# Side-chain replacements in a minibinder against desampylase

The target was desampylase from Pyrococcus furiosus.

Target sequence: MPSSSKSDFSFSTLIIPQHYLRAILKVVSSSSVEVCGFLFGKENRVLKVRFIRNRLNSPVEFEMDPEEMLKALEEAEQENLEVVGIFHSHIACPPIPSGKDLEGMKRWPVIWLIVNEKGEYKAWILSEKNKISEVKIVVE

Starting binder: NLTAAERIAAMVQEFHDKTDSGELRRKAAALKDLVQSTENPTSDQLQDWLARLYQLRREARRQ

The two are predicted to dock like this:
């Protein structure tokens, strides 16, 4: 028996409109560096995708530009949107969290959508015991 | 124009003023003090402060 639907976020799915997922994958397929940004919305439902500049400009790691992060978060607040997740890409790697990704997930305990240049994608969340769990993706 | 740190401090102050939890208010005050006392913050510090503010907001929603 589930203990509480309000506290069981780890059992949630990520709901993302098809056009947003396709837009992310299209940008990733043509990028020579890791792409990143925010998934804004409510609970587990993505309502807006916000690309943020990767200030490292690197094919093997990312760091969101803090000025763009701040602007995006201010805009989301004005629109009453929450951070549902963070997305970023991998190049020549499967869509599985790296060690550096795990550090980021501890900082941002939200859904992490990882995609790669081959069009593969998976979503992940870090539990309270710092255990990685895959989140089911529903494309609408 | 306000700096990123000044904008973050303002967001933290707004959260502080809206929350009913004494514990969350104390955490917000500490974060604001840290932000205001840091000269020339690094990118990593700015990102960490934003993440901390979001965590406080998330904790408040769960209460």
């Amino acid at each position: 028996m589930p203990s509480s639907s309000k506290s069981d976020f780890s059992f949630s799915t990520l709901i993302i409109p098809q056009h947003y997922l396709r837009a992310i994958l299209k940008v990733v397929s043509s990028s020579s560096v890791e792409v990143c940004g925010f998934l804004f919305g409510k609970e587990n439902r993505v309502l807006k995708v916000r690309f943020i500049r990767n200030r490292l400009n690197s094919p093997v790691e990312f760091e969101m530009d803090p000025e763009e992060m701040l602007k995006a978060l201010e805009e989301a607040e004005q629109e009453n949107l929450e951070v549902v997740g963070i997305f970023h890409s991998h190049i020549a790697c499967p869509p599985i969290p790296s060690g550096k990704d795990l550090e980021g997930m501890k900082r941002w305990p939200v859904i992490w959508l990882i995609v790669n240049e081959k069009g593969e994608y998976k979503a992940w969340i870090l539990s309270e015991k710092n255990k990685i769990s895959e989140v089911k993706i529903v494309v609408e | 124009n306000l700096t990123a740190a000044e904008r973050i401090a303002a967001m933290v102050q707004e959260f502080h003023d809206k929350t009913d939890s004494g514990e969350l208010r104390r955490k917000a005050a500490a974060l604001k003090d840290l932000v205001q006392s840091t000269e020339n913050p690094t990118s990593d510090q700015l990102q960490d402060w934003l993440a901390r503010l979001y965590q406080l907001r998330r904790e408040a929603r769960r209460q």

All structures and binding effects described here were computed, not measured.

1. The first candidate combined A4→W and D48→Y. Binder A4 had grazed target E67 and L70, while D48 had formed a salt bridge with target R107. This binder was predicted to be a far weaker hit than the parent sequence. W4 lay against both target residues and hydrogen-bonded to E67, but binder R7 lost its bridge to E67, and Y48 scarcely reached R107. Crowding by tryptophan, the lost charge pairs or both may have been responsible.

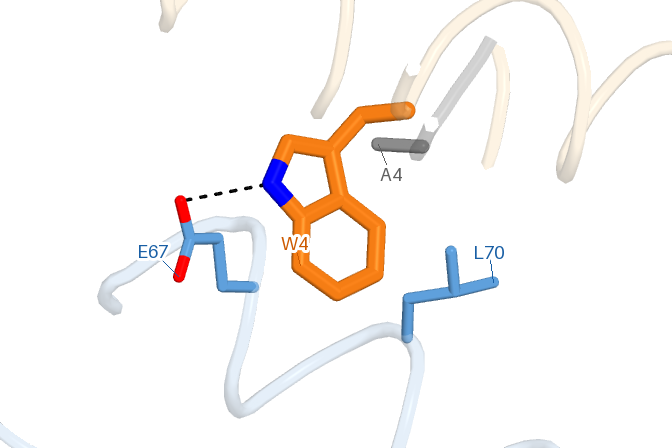
A4→W beside target E67 and L70, with the old side chain gray, the new one orange and target residues blue. In every panel, a dashed line is a polar contact in that particular model; the discussion ignores those that don't recur across predictions.

2. R7→V, E14→V, D48→Y and Y54→V came together. Binder R7 had bridged target E67 and E74, E14 had faced target E77, D48 had paired with target R107, and Y54 had hydrogen-bonded to the target's V83 backbone. The model said the interface remained about as strong. V54 touched target L73, V83 and W108, and binder K18 paired with E77. Nonpolar packing and reduced repulsion plausibly offset the lost polar bonds.

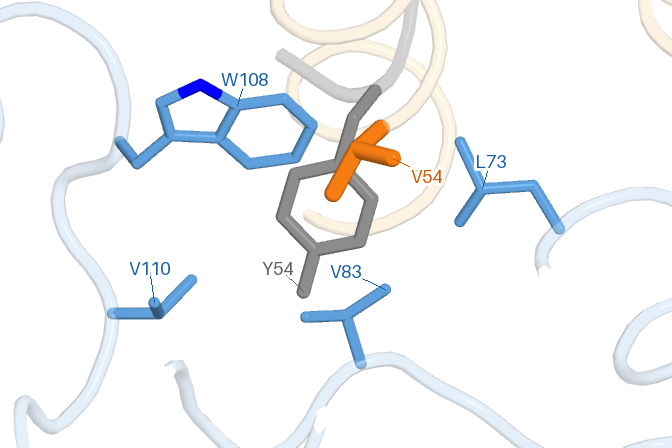
Y54→V among target L73, V83, W108 and V110.

3. This candidate carried Q47→H, L50→F, A51→E and Y54→I. On the target, binder Q47 had touched E63, M64 and M69; L50, L70 and L73; A51, R107 and W108; and Y54, V83 and W108. The prediction had it binding no differently. F50 spread over more nonpolar surface and E51 bridged R107, but binder D44 lost its own bridge there, so gains and losses may have cancelled.

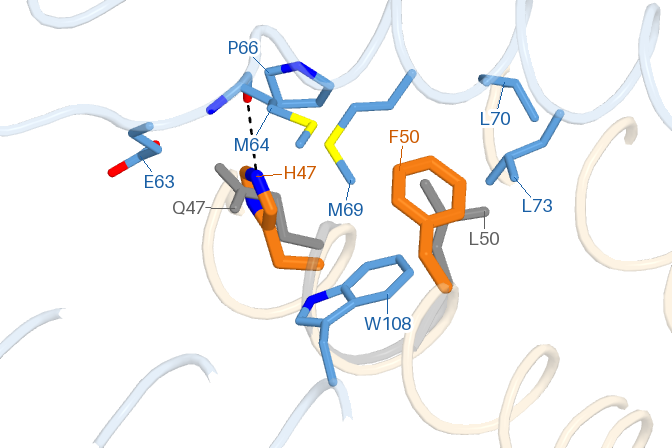
Q47→H and L50→F with target E63, M64, P66, M69, L70, L73 and W108.

4. S43→E and Q47→V replaced two residues that had hydrogen-bonded to target E63, with S43 also lying against target R55 and P66. For this pair, the model expected binding to hold. E43 bridged R55 but approached target D65, while V47 met target P66 and M69. The new attraction was perhaps balanced by repulsion and lost hydrogen bonds.

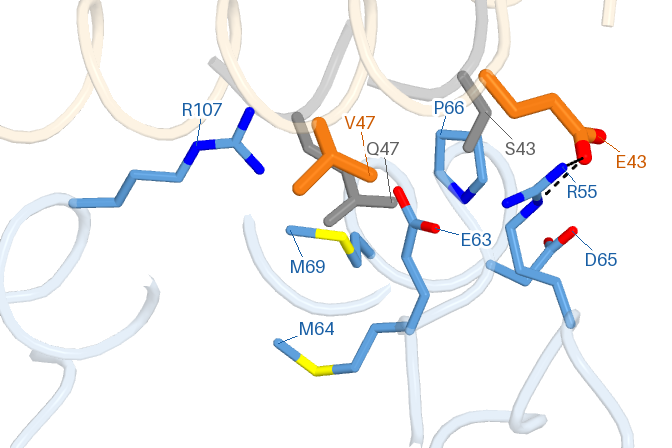
Q47→V and S43→E near target R55, E63, D65, P66 and M69.

5. Next came I8→M, M11→Y, Q47→Y and L50→V. Binder I8 and M11 had rested on target L70 and E74 respectively, Q47 had bonded to target E63 and M64, and L50 had covered target L70 and L73. The computed effect was much weaker binding. Y11 hydrogen-bonded to E74, which lost its bridge with binder R7. Y47 lacked the glutamine's hydrogen bonds, and the shorter V50 missed L73. Any of these changes could have contributed.

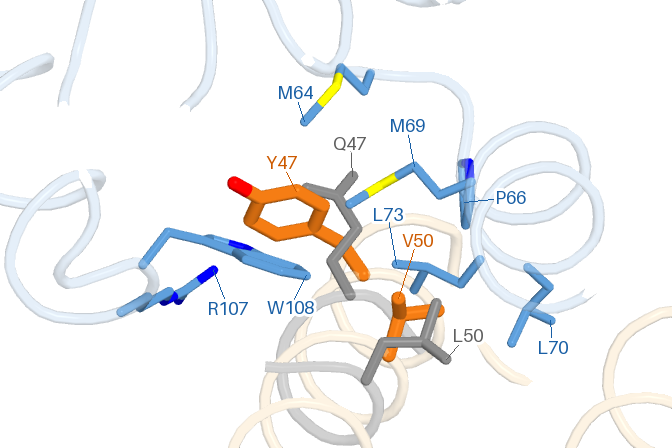
Q47→Y and L50→V among target M69, L70, L73, R107 and W108.

6. R7→F and R61→Y exchanged arginines for aromatic residues. Binder R7 had paired with target E67 and E74, and R61 with target E82. The resulting binder was modelled as a far weaker hit. It could not be placed reliably, so no new contacts could be read. Removing positive charges that faced acidic parts of the target was a plausible cause.

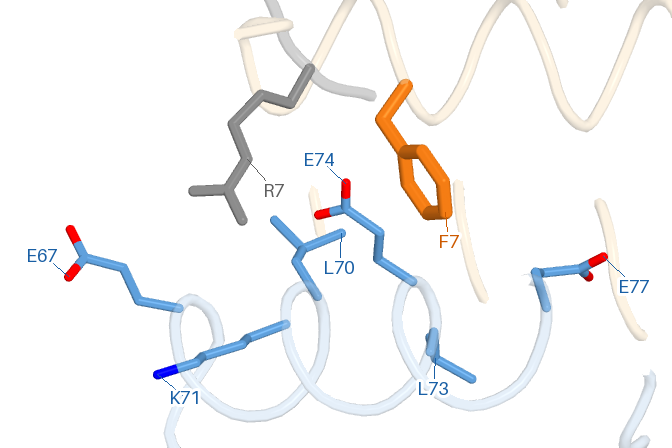
R7→F with target E67, L70, K71, L73, E74 and E77.

7. A10→E accompanied S43→D. Binder A10 had made no lasting contact, whereas S43 had touched target R55 and P66 and bonded to target E63. The model said interface strength was essentially unchanged. E10 stayed clear of the target and D43 bridged R55, a gain possibly cancelled because binder positions 43 and 47 both lost their hydrogen bonds to E63.

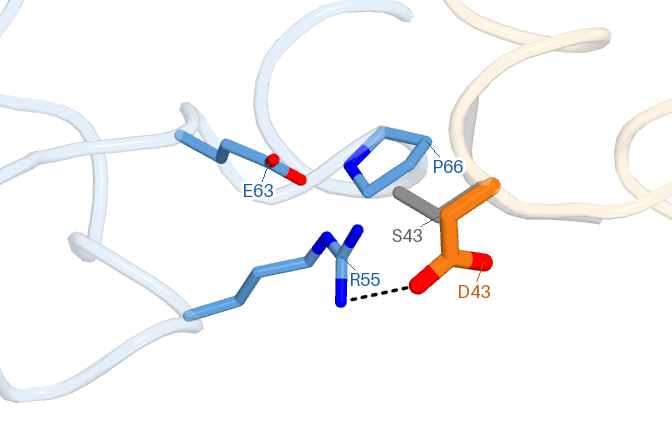
S43→D beside target R55, E63 and P66.

8. S43→D was paired with Q47→A. Binder S43 had lain against target R55 and P66, Q47 against target M69, and both had bonded to target E63. The candidate was predicted to bind far better and became the parent sequence. Binder D43 and D44 both bridged R55, with D44 leaving target R107, while A47 only brushed P66. Since D43 had brought no net gain in candidate 7, the small alanine may have let the acidic pair settle against R55, although it was never tested alone.

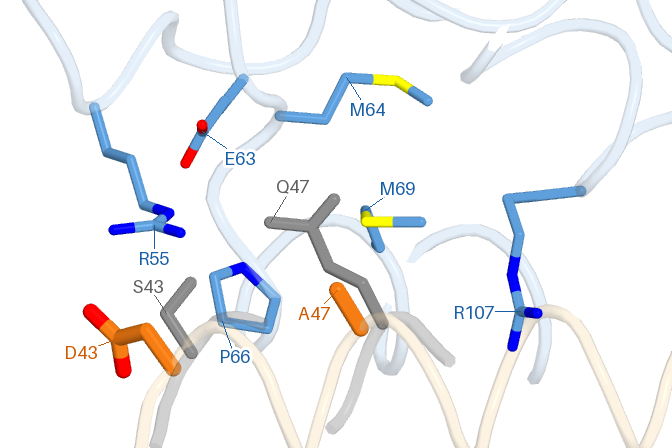
S43→D and Q47→A with target R55, E63, M64, P66, M69 and R107.

9. This candidate combined D43→L, L46→F, D48→E and L50→M. Binder D43 and D48 had bridged target R55 and R107 respectively, L46 had touched target P66, and L50 had covered target M69, L70 and L73. The model expected binding to fall sharply. E48 kept its bridge and M50 packed broadly, but L43 and F46 hardly reached the target, and binder R61 lost target E82. The missing salt bridges at both ends of the helix may have outweighed the added packing.

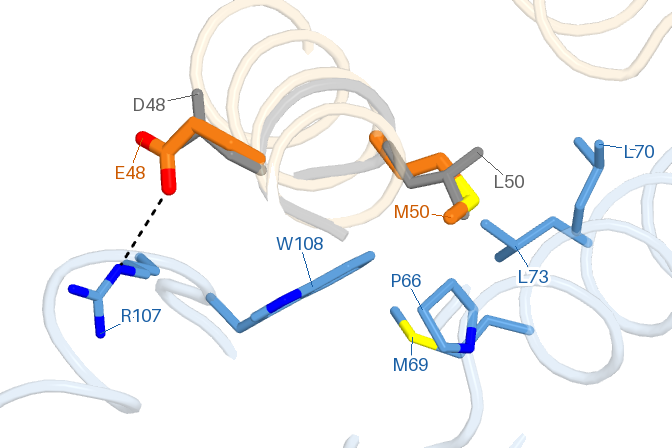
L50→M and D48→E with target P66, M69, L70, L73, R107 and W108.

10. M11→D changed a binder residue that had rested on target E74. The predicted effect was slightly stronger binding, and the replacement was carried forward. D11 still touched E74 despite their like charges, while binder D44 returned from target R55 to R107. The local contacts did not explain this small gain.

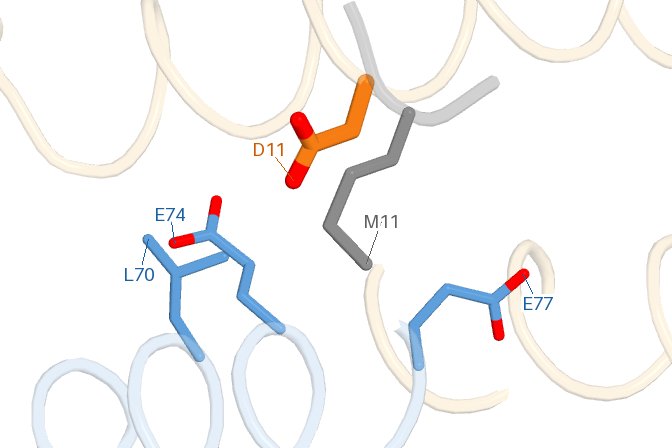
M11→D near target L70, E74 and E77.

11. Q63→L altered the binder's terminal residue, which had no persistent partner on the target. The binder with leucine was computed to be a hit comparable to the parent sequence. L63 also stayed off the interface, which probably explained the indifference.

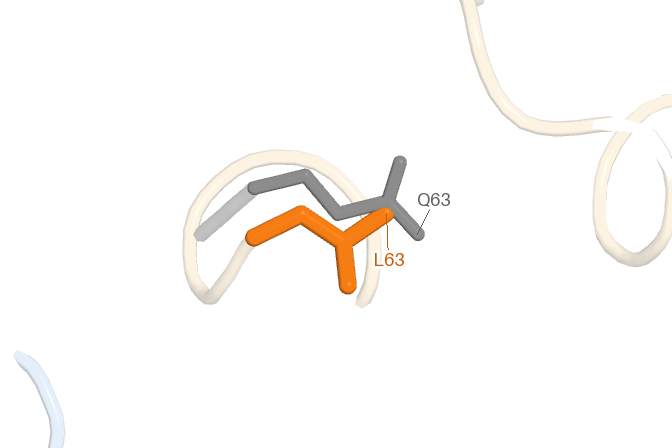
Q63→L, with no target residue near enough to draw.

12. D48→W replaced a binder aspartate that had both touched and bridged target R107. The model said the interface kept its strength. W48 lay against R107 without a charge pair, suggesting that the bridge was dispensable or that the ring compensated for it.

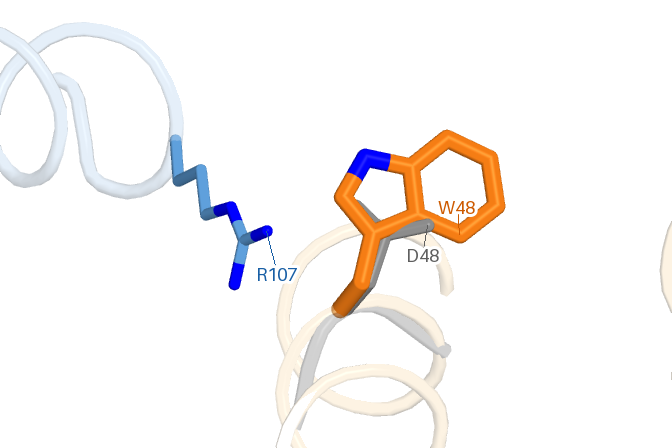
D48→W beside target R107.

13. D48→Q put a neutral amide in place of the same partner of target R107. This candidate was predicted to bind no differently from the parent sequence. Q48 also rested on R107, so apparently neither a charge nor a ring was required here.

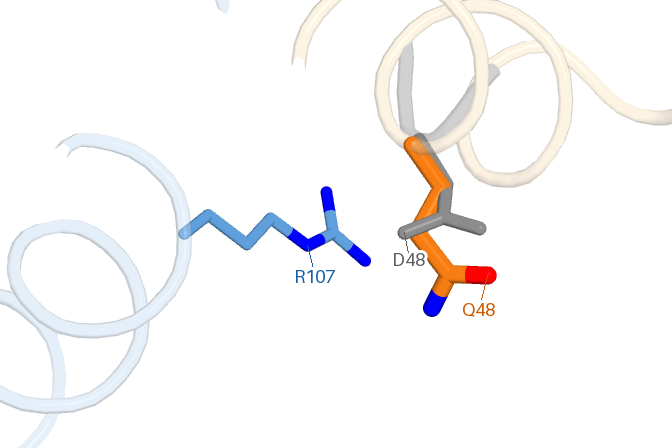
D48→Q beside target R107.

14. E14→R, Y54→N, R58→M and R62→A were made together. Binder E14 and R62 had lacked stable contacts, while Y54 and R58 had hydrogen-bonded to the target backbone at V83 and P109. The model expected binding to rise, and this became the parent sequence. R14 bridged target E77, N54 stayed against target V83 and W108, and M58 covered target P109 and V110. The new charge pair and nonpolar contact may have outweighed the lost backbone bonds, but no replacement could be credited individually.

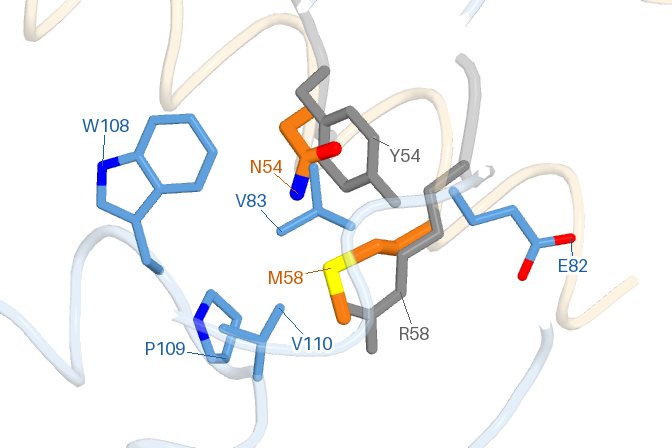
Y54→N and R58→M with target E82, V83, W108, P109 and V110.

15. R52→E reversed a positive binder charge that had sat near target R107. The modelled effect was neither stronger nor weaker binding. E52 bridged R107, so the contacts alone did not explain the lack of gain. Such a pairing may have been worth little if exposed to water.

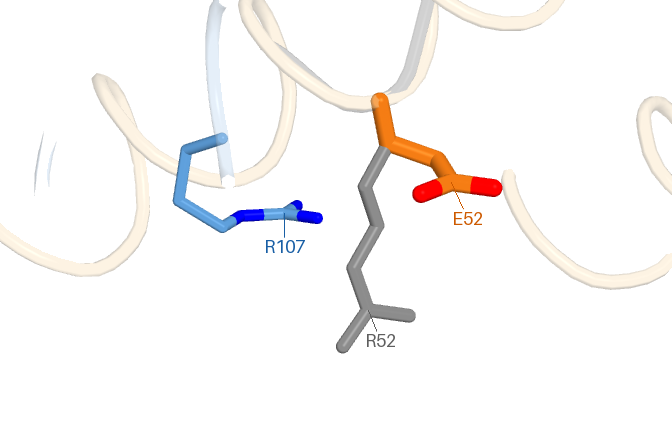
R52→E beside target R107.

16. K18→H accompanied R52→D. Binder K18 had skimmed target E77, and R52 had lain near target R107. This binder was predicted to be a comparable hit to the parent sequence. H18 made no lasting contact and D52 bridged R107, again suggesting that further charge pairing there added little.

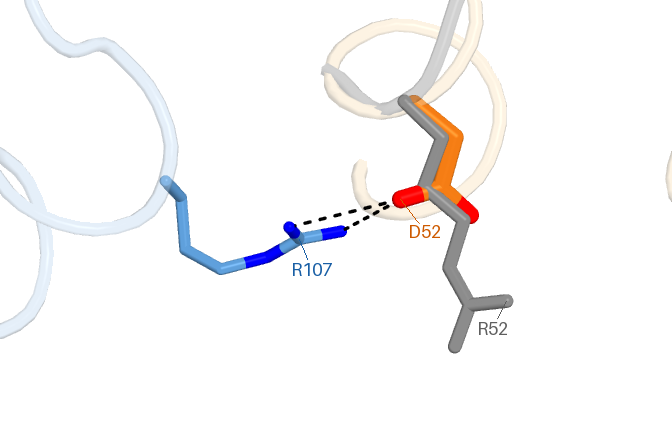
R52→D beside target R107.

Candidate 14 was the best overall, carrying M11→D, E14→R, S43→D, Q47→A, Y54→N, R58→M and R62→A. Its interface was modelled with confidence, and its predicted binding was far better than that of the starting binder.

Final binder: NLTAAERIAADVQRFHDKTDSGELRRKAAALKDLVQSTENPTDDQLADWLARLNQLRMEARAQ

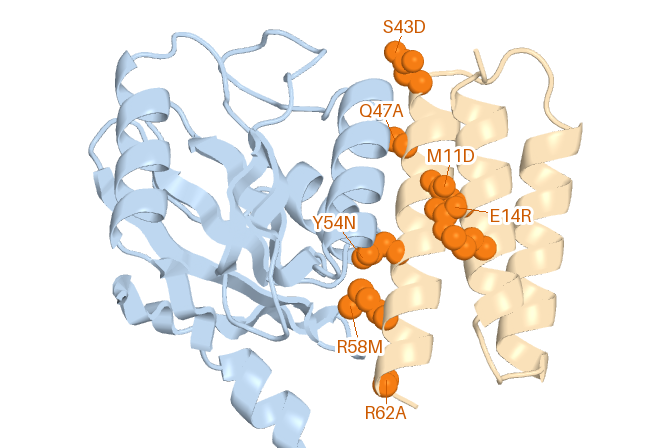
The final complex, with the target pale blue, the binder pale orange and side chains that differ from the start as orange spheres.

Against this target, the predictions favored a nonpolar center flanked by complementary charges. In the center, binder I8, L46, L50 and A51 covered target P66, M69, L70, L73 and W108, and binder M58 extended the contact to target P109 and V110. Around it, binder arginines at 7, 14, 57 and 61 met target E74, E77 and E82, while aspartates at 43 and 44 met target R55. The largest predicted gain came from aspartate at 43 together with alanine at 47.

Binder position 54 did not need an aromatic ring, and positions 48, 52 and 63 tolerated quite different side chains. The predictions disfavored combinations that put aromatics at both 7 and 61, tryptophan at 4 with tyrosine at 48, a bulky 47 with a shortened 50, or leucine at 43 with phenylalanine at 46. Each of these warnings came from several simultaneous replacements and applied to the group as a whole.